# Mutating a minibinder against a putative pterin-4-alpha-carbinolamine dehydratase

The target is a putative pterin-4-alpha-carbinolamine dehydratase from Novosphingobium aromaticivorans.

Target sequence: MTVARLTDAERDALLAELPEWALREDGLAIVRTFRFADFSQAWGFMNRVALHAEKTDHHPEWFNVYNRVEVTLTTHDADGLSARDADMARAMESFL

Starting binder: GEEEEERRRRAEAARRLLEFFRAQAEEMSRKLGEPETKEDFLEEYLRRAEAAGDDGDEVEAIAAAASVELEDYMYRRLYRRDPNLGLRFRWRAS

Backbone model:
């Protein structure tokens, strides 16, 4: 099933809603770096996100160094951003 | 019903989280250049989670226990040795 790509207006509204996220230079993803007090807090965040990703069948790309988690959200089936990326970004913020 | 379906979805999600933990342990082994012996305990968690079937509460408890154990193992084996080592998590495409 094809996932709808966000329109430019929807994308701009999303970024205004979530000012901690930035649009990647190609316009096809949003990115954010999360920083925590230590590895335990970063790991707990990653676990909550991972479980949510499995429940919703939508997964982030991420890189972890100790207390830092660098996240990229994009939807391959949309060739860019979709509502699934927006929902995941909101979920991630709810886990903070 | 809907509650049974939700329990099944929770069980499946938690089993996939355990697979994520296994992938993390494998990446750590590659970074360290060492055979990963902790994979044996993850295999036991995976076996228990499969045996629990659609019991989402039980599978989630199993995954939580595995998470705590892996966290400590990663801290001791990876971050105590080199806190600047990074792990890139790869997921199967969705």
């Amino acid at each position: 099933m094809t996932v709808a790509r966000l329109t430019d207006a929807e994308r701009d509204a999303l970024l205004a809603e979530l000012p901690e996220w930035a649009l990647r230079e190609d316009g096809l993803a949003i990115v954010r770096t999360f920083r925590f007090a230590d590895f335990s807090q970063a790991w707990g965040f990653m676990n909550r996100v991972a479980l949510h990703a499995e429940k919703t069948d939508h997964h982030p790309e991420w890189f972890n160094v100790y207390n830092r988690v660098e996240v990229t959200l994009t939807t391959h089936d949309a060739d860019g951003l979709s509502a699934r990326d927006a929902d995941m970004a909101r979920a991630m913020e709810s886990f903070l | 019903g809907e509650e049974e379906e939700e329990r099944r979805r929770r069980a499946e999600a938690a089993r996939r989280l355990l697979e994520f933990f296994r992938a993390q342990a494998e990446e750590m082994s590659r970074k360290l250049g060492e055979p990963e012996t902790k994979e044996d305990f993850l295999e036991e968690y995976l076996r228990r989670a499969e045996a629990a079937g659609d019991d989402g509460d039980e599978v989630e408890a199993i995954a939580a226990a595995a998470s705590v154990e892996l966290e400590d193992y990663m801290y001791r084996r990876l971050y105590r040795r080199d806190p600047n080592l990074g792990l890139r998590f790869r997921w199967r495409a969705s």

All structures and binding effects described here, however plausible, are computed rather than measured.

1. What do the binder mutations W91→Y and S94→D do? Result: Predicted binding is essentially unchanged, and the starting design remains the parent. In the binder's tail, the smaller ring at 91 still lies against target H59 and W62 but trades A50 for P60. Binder D94 gains hydrogen bonds to target H58 and D77, with no net benefit for the pair.

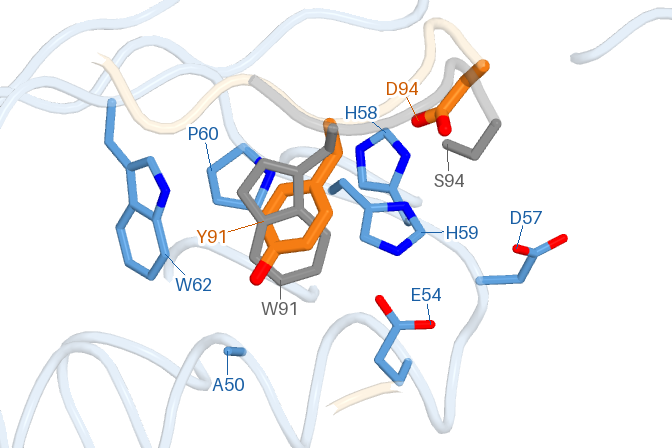
W91→Y and S94→D near target H58, H59 and W62, with old side chains gray, new ones orange and target residues blue. In every panel, a dashed line is a polar contact in that particular model; a bond that most other predictions lack is treated as absent in the text.

2. How does a mutant with S67→A and R76→E, both in helix 3, fare? Result: Predicted affinity increases slightly, and this mutant becomes the parent. Alanine keeps the backbone hydrogen bond to target W43 but gives up serine's bonds to W43 and N47, suggesting that the hydroxyl is dispensable. Position 76 has no lasting contact before or after, though either mutation could be responsible.

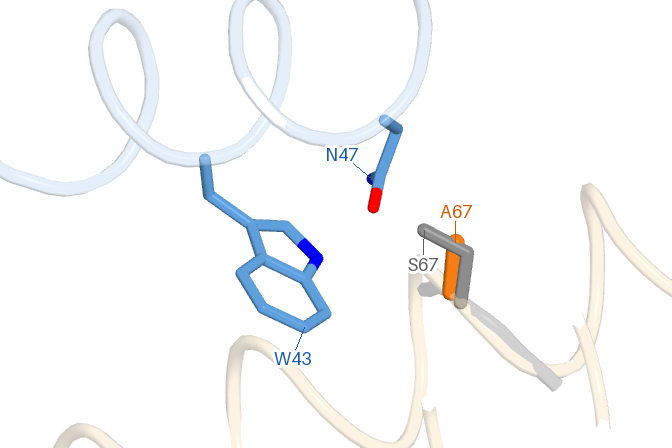
S67→A beside target W43 and N47.

3. What follows from Y75→F and R88→W? Result: The pair is predicted to be neutral and is not kept. In helix 3, F75 retains target Y66 and adds F39, while W88 in the strand retains target F63 and adds W62. Binder F20 loses its packing on target A50 and W62, which may offset these gains.

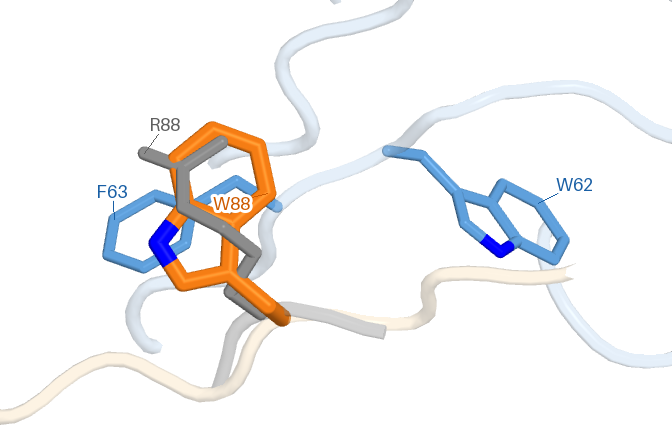
R88→W beside target W62 and F63.

4. What is the effect of F21→K with L87→V? Result: The mutations are predicted to destabilize the complex greatly and are dropped. In the parent, F21 in helix 1 rests on target W43 and N47, and the backbone of L87 pairs with target N64. The mutant cannot be placed reliably, so its contacts are unknown.

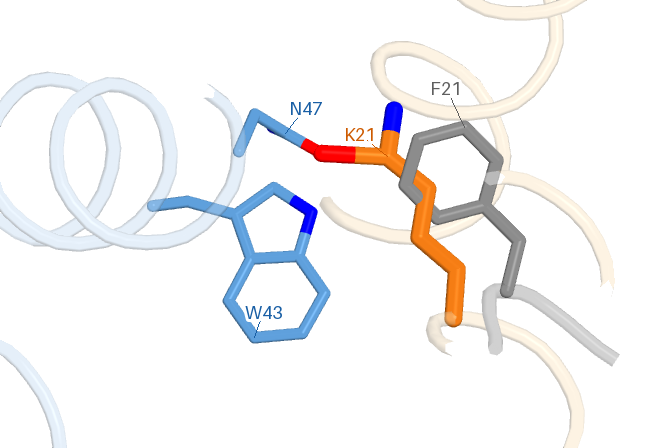
F21→K beside target W43 and N47.

5. What if E4→A and G56→P accompany F21→K and L87→V? Result: Predicted binding is about unchanged, and the parent stays. The binder shifts, with K21 lying against target W43 and hydrogen-bonding to N64, while V87 loses the backbone pairing. Lysine can therefore be accommodated at 21. Positions 4 and 56 make no steady target contact, so their contacts do not explain the difference from mutant 4.

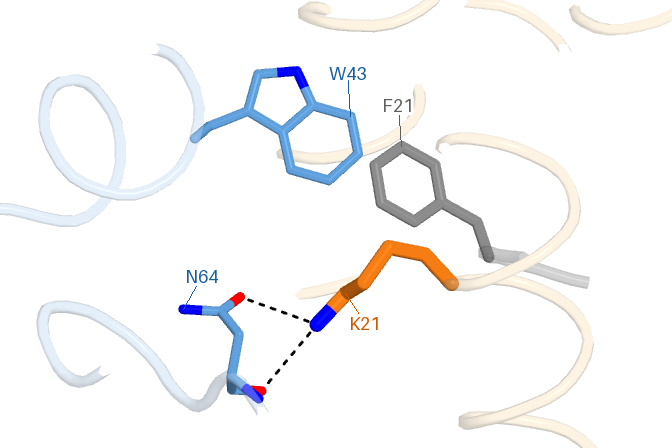
F21→K near target W43 and N64, with the old binder overlaid on the new pose.

6. How do E60→Y and N84→F affect the complex? Result: Predicted affinity decreases sharply, and neither is kept. Binder E60 in helix 3 only grazes target L51 and K55, as loop residue N84 does target V65. Two polar side chains become bulky rings and no dependable pose emerges, but such faint contacts do not explain so large a loss.

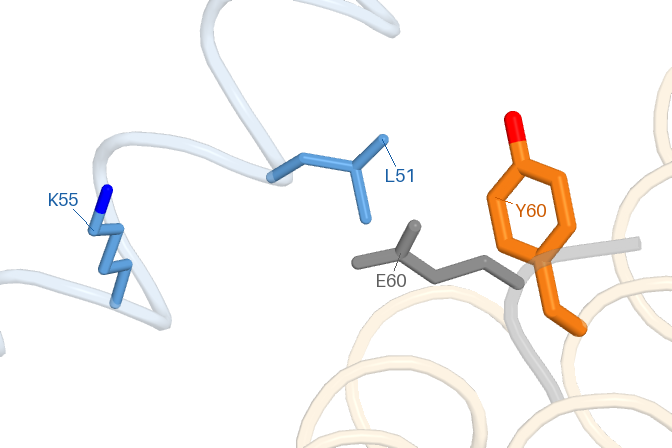
E60→Y near target L51 and K55.

7. What happens with F21→A and Q24→A in helix 1? Result: Predicted binding is reduced, and the parent stands. Alanine at 21 no longer reaches target W43 and N47, while position 24 is marginal before and after. The missing phenyl ring is the likelier cause, although the mutations are not tested separately.

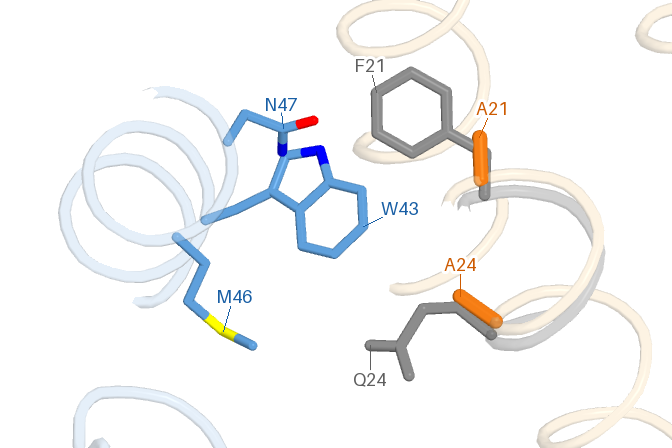
F21→A and Q24→A near target W43, M46 and N47.

8. What comes of combining F21→K, M28→V, K31→L and L85→R? Result: The set is computed to be strongly unfavorable and is discarded. No reliable pose is found. In the parent, M28 and K31 in helix 1 have no steady target contact, and loop residue L85 only brushes target N64 and V65. Removing the ring from target W43 may contribute, but mutant 5 shows that this is not always costly.

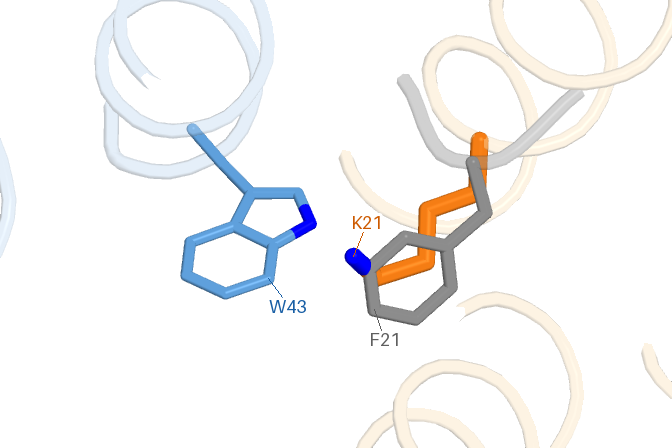
F21→K near target W43, with the old binder overlaid on the new pose.

9. How does the binder respond to A13→H and W91→L? Result: The mutations are predicted to be neutral, leaving the parent in place. In helix 1, H13 keeps target K55 but loses E54. Leucine at 91 holds target A50 and H59 while giving up A53, P60 and W62. New contacts elsewhere, including binder F20 on target W43, may compensate.

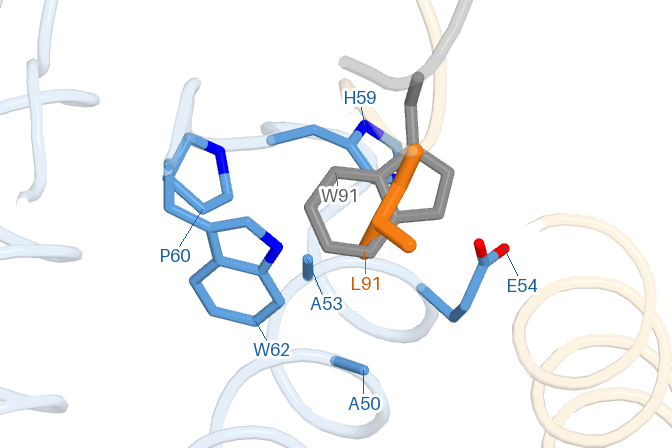
W91→L among target A50, H59, P60 and W62.

10. What do F20→Y, D72→E, L85→R and A93→G do together? Result: They are predicted to stabilize the complex, and all four enter the parent. In helix 1, Y20 exchanges packing on target A50 and W62 for a hydrogen bond to W62. Binder E72 and R85 make no steady contact, G93 skims the surface, and L87 loses its backbone pairing with target N64. The tyrosine hydroxyl is a plausible contributor, but its effect is not isolated.

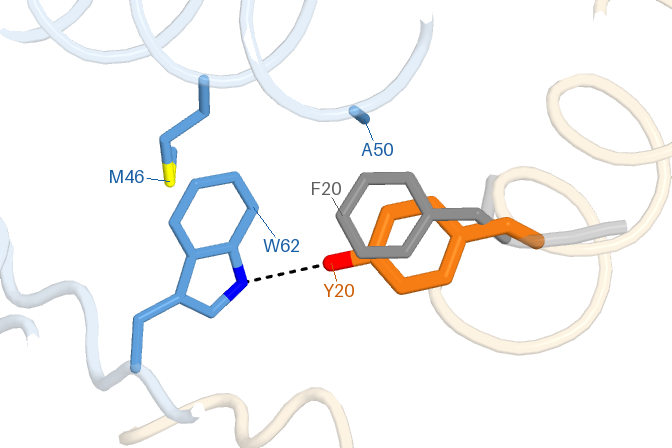
F20→Y near target M46, A50 and W62.

11. What about R10→W with A67→Y? Result: The pair is predicted to be highly deleterious and is not kept. The parent's R10, in helix 1, sits near the like charge of target K55, and the backbone of A67 bonds to target W43. Serine and alanine both fit at 67, so tyrosine may crowd the site, though there is no trustworthy pose to confirm it.

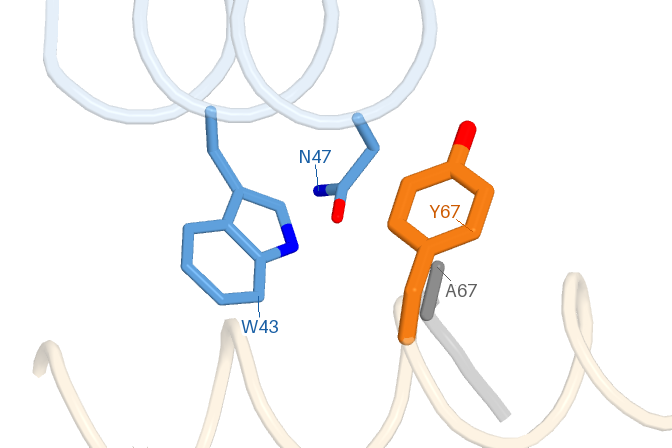
A67→Y beside target W43 and N47.

12. How does a mutant carrying R9→W, L70→N, R88→I and S94→T compare? Result: Predicted binding is greatly reduced, and the parent is retained. In the parent, L70 in helix 3 rests on target W43, R88 contacts target F63 and forms a salt bridge with target E70, and S94 meets target H58 and H76. Binder R9 has no steady partner. Polar asparagine beside W43 or the loss of the salt bridge could matter, but the mutant's placement is uncertain.

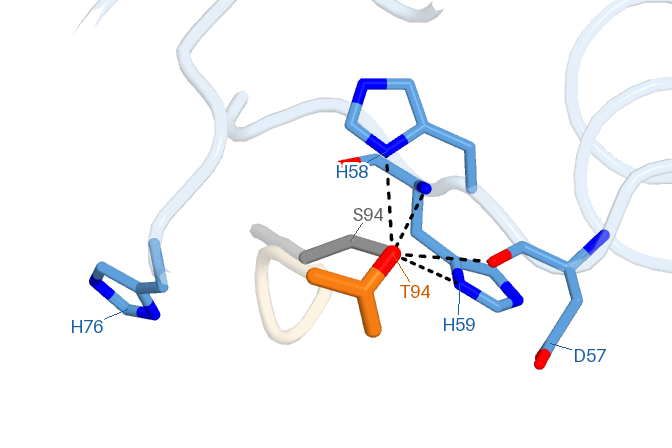
S94→T near target D57, H58, H59 and H76.

13. What is the effect of W91→H and G93→Y in the tail? Result: Predicted affinity decreases steeply, so both are dropped. The parent's W91 spans target A50, E54, H59 and W62, while G93 lightly touches the surface around target P60. With no reliable pose, one can only infer that histidine is too polar here or that tyrosine lacks room.

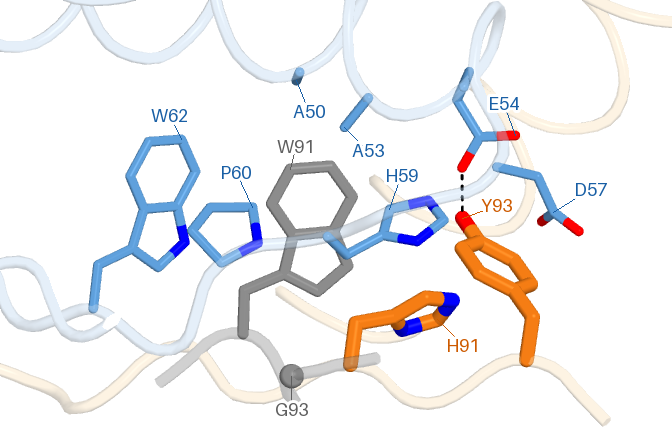
W91→H and G93→Y near target A50, H59, P60 and W62.

14. What do G56→A and G93→D bring? Result: Predicted binding is about unchanged, and the parent stays. Position 56 in helix 3 still lacks a steady contact, and D93, like glycine, only skims target H59 and H76. Binder Y75 and Y79 gain contacts while binder E60 loses its salt bridge to target K55, perhaps an even trade.

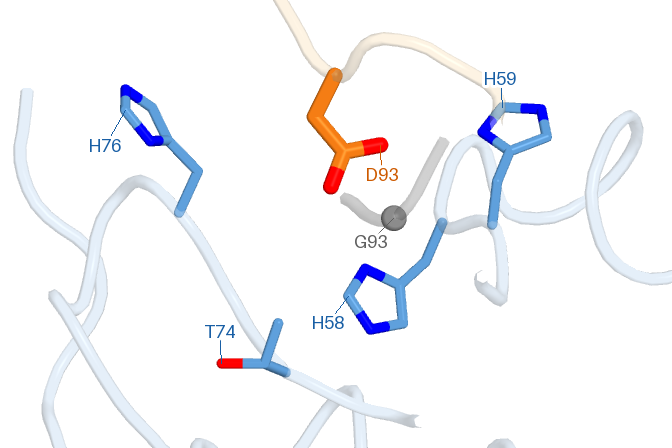
G93→D near target H58, H59, T74 and H76, with the old binder overlaid on the new pose.

15. How do L17→V and L87→V fare? Result: Predicted affinity increases greatly, making this mutant the parent. In helix 1, V17 keeps target A50 and L51 and adds E54. Binder V87 restores the backbone pairing with target N64, and binder Y75 settles against target F39 and Y66. Valine's preference for strands may help, but L87→V brings no gain in mutants 4 and 5, and neither mutation can take sole credit.

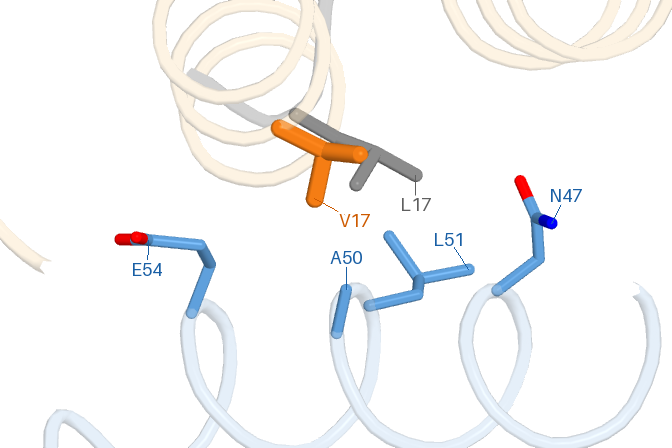
L17→V near target A50, L51 and E54.

16. What happens with R16→K, V17→I, G86→F and W91→I? Result: The combination is computed to be very unfavorable and is discarded. The parent's R16 and V17 both lean on target E54, loop residue G86 grazes target F63 to V65, and W91 packs broadly while hydrogen-bonding to the backbone of target P60. An isoleucine side chain cannot make that bond, and replacing glycine may strain the loop, but no dependable pose distinguishes these causes.

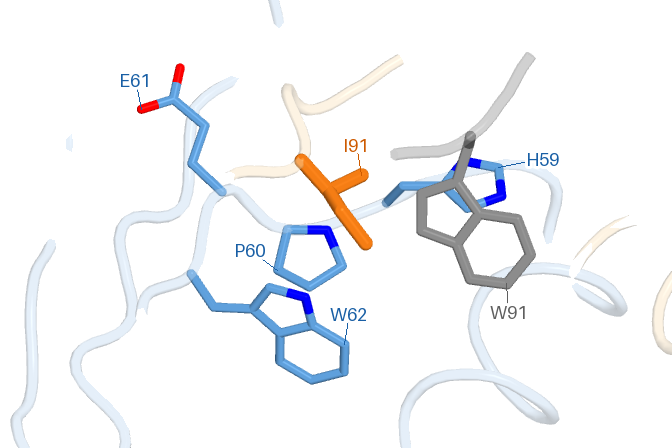
W91→I near target H59, P60 and W62, with the old binder overlaid on the new pose.

The best design is mutant 15, with predicted binding greatly improved over the start. It carries L17→V, F20→Y, S67→A, D72→E, R76→E, L85→R, L87→V and A93→G.

Final binder: GEEEEERRRRAEAARRVLEYFRAQAEEMSRKLGEPETKEDFLEEYLRRAEAAGDDGDEVEAIAAAAAVELEEYMYERLYRRDPNRGVRFRWRGS

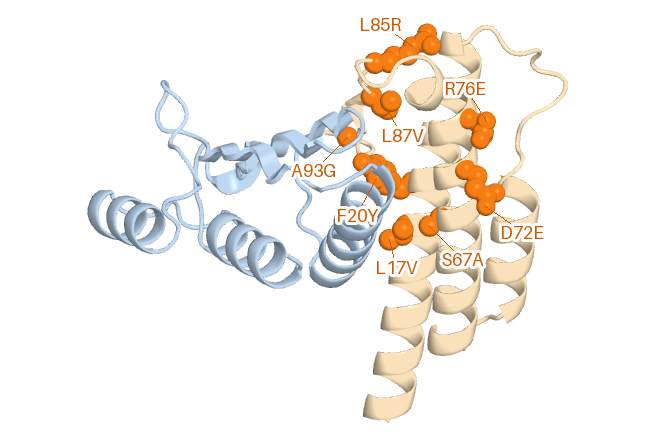
The final complex, with the target pale blue, the binder pale orange and side chains that differ from the start as orange spheres.

The predictions favor a binder that surrounds target W43 with nonpolar side chains at 21, 70 and 74 and a small residue at 67. Binder E71 hydrogen-bonds to target S40, and aromatic rings at 75 and 79 cover target F39 and Y66. Along the strand, binder V87 and F89 pair through their backbones with target N64 and W62. The favored design also sets a compact valine at 17 against target A50, L51 and E54, a hydrogen-bonding tyrosine at 20 beside target W62, and tryptophan at 91 over target H59 and W62, where tyrosine and leucine appear tolerated.

The predictions argue against alanine at 21, bulk at 67, a polar residue at 70, histidine or isoleucine at 91, and new aromatic rings at 60, 84, 86 or 93, while lysine at 21 is risky. Each warning comes from mutations made in combination, so none is established alone.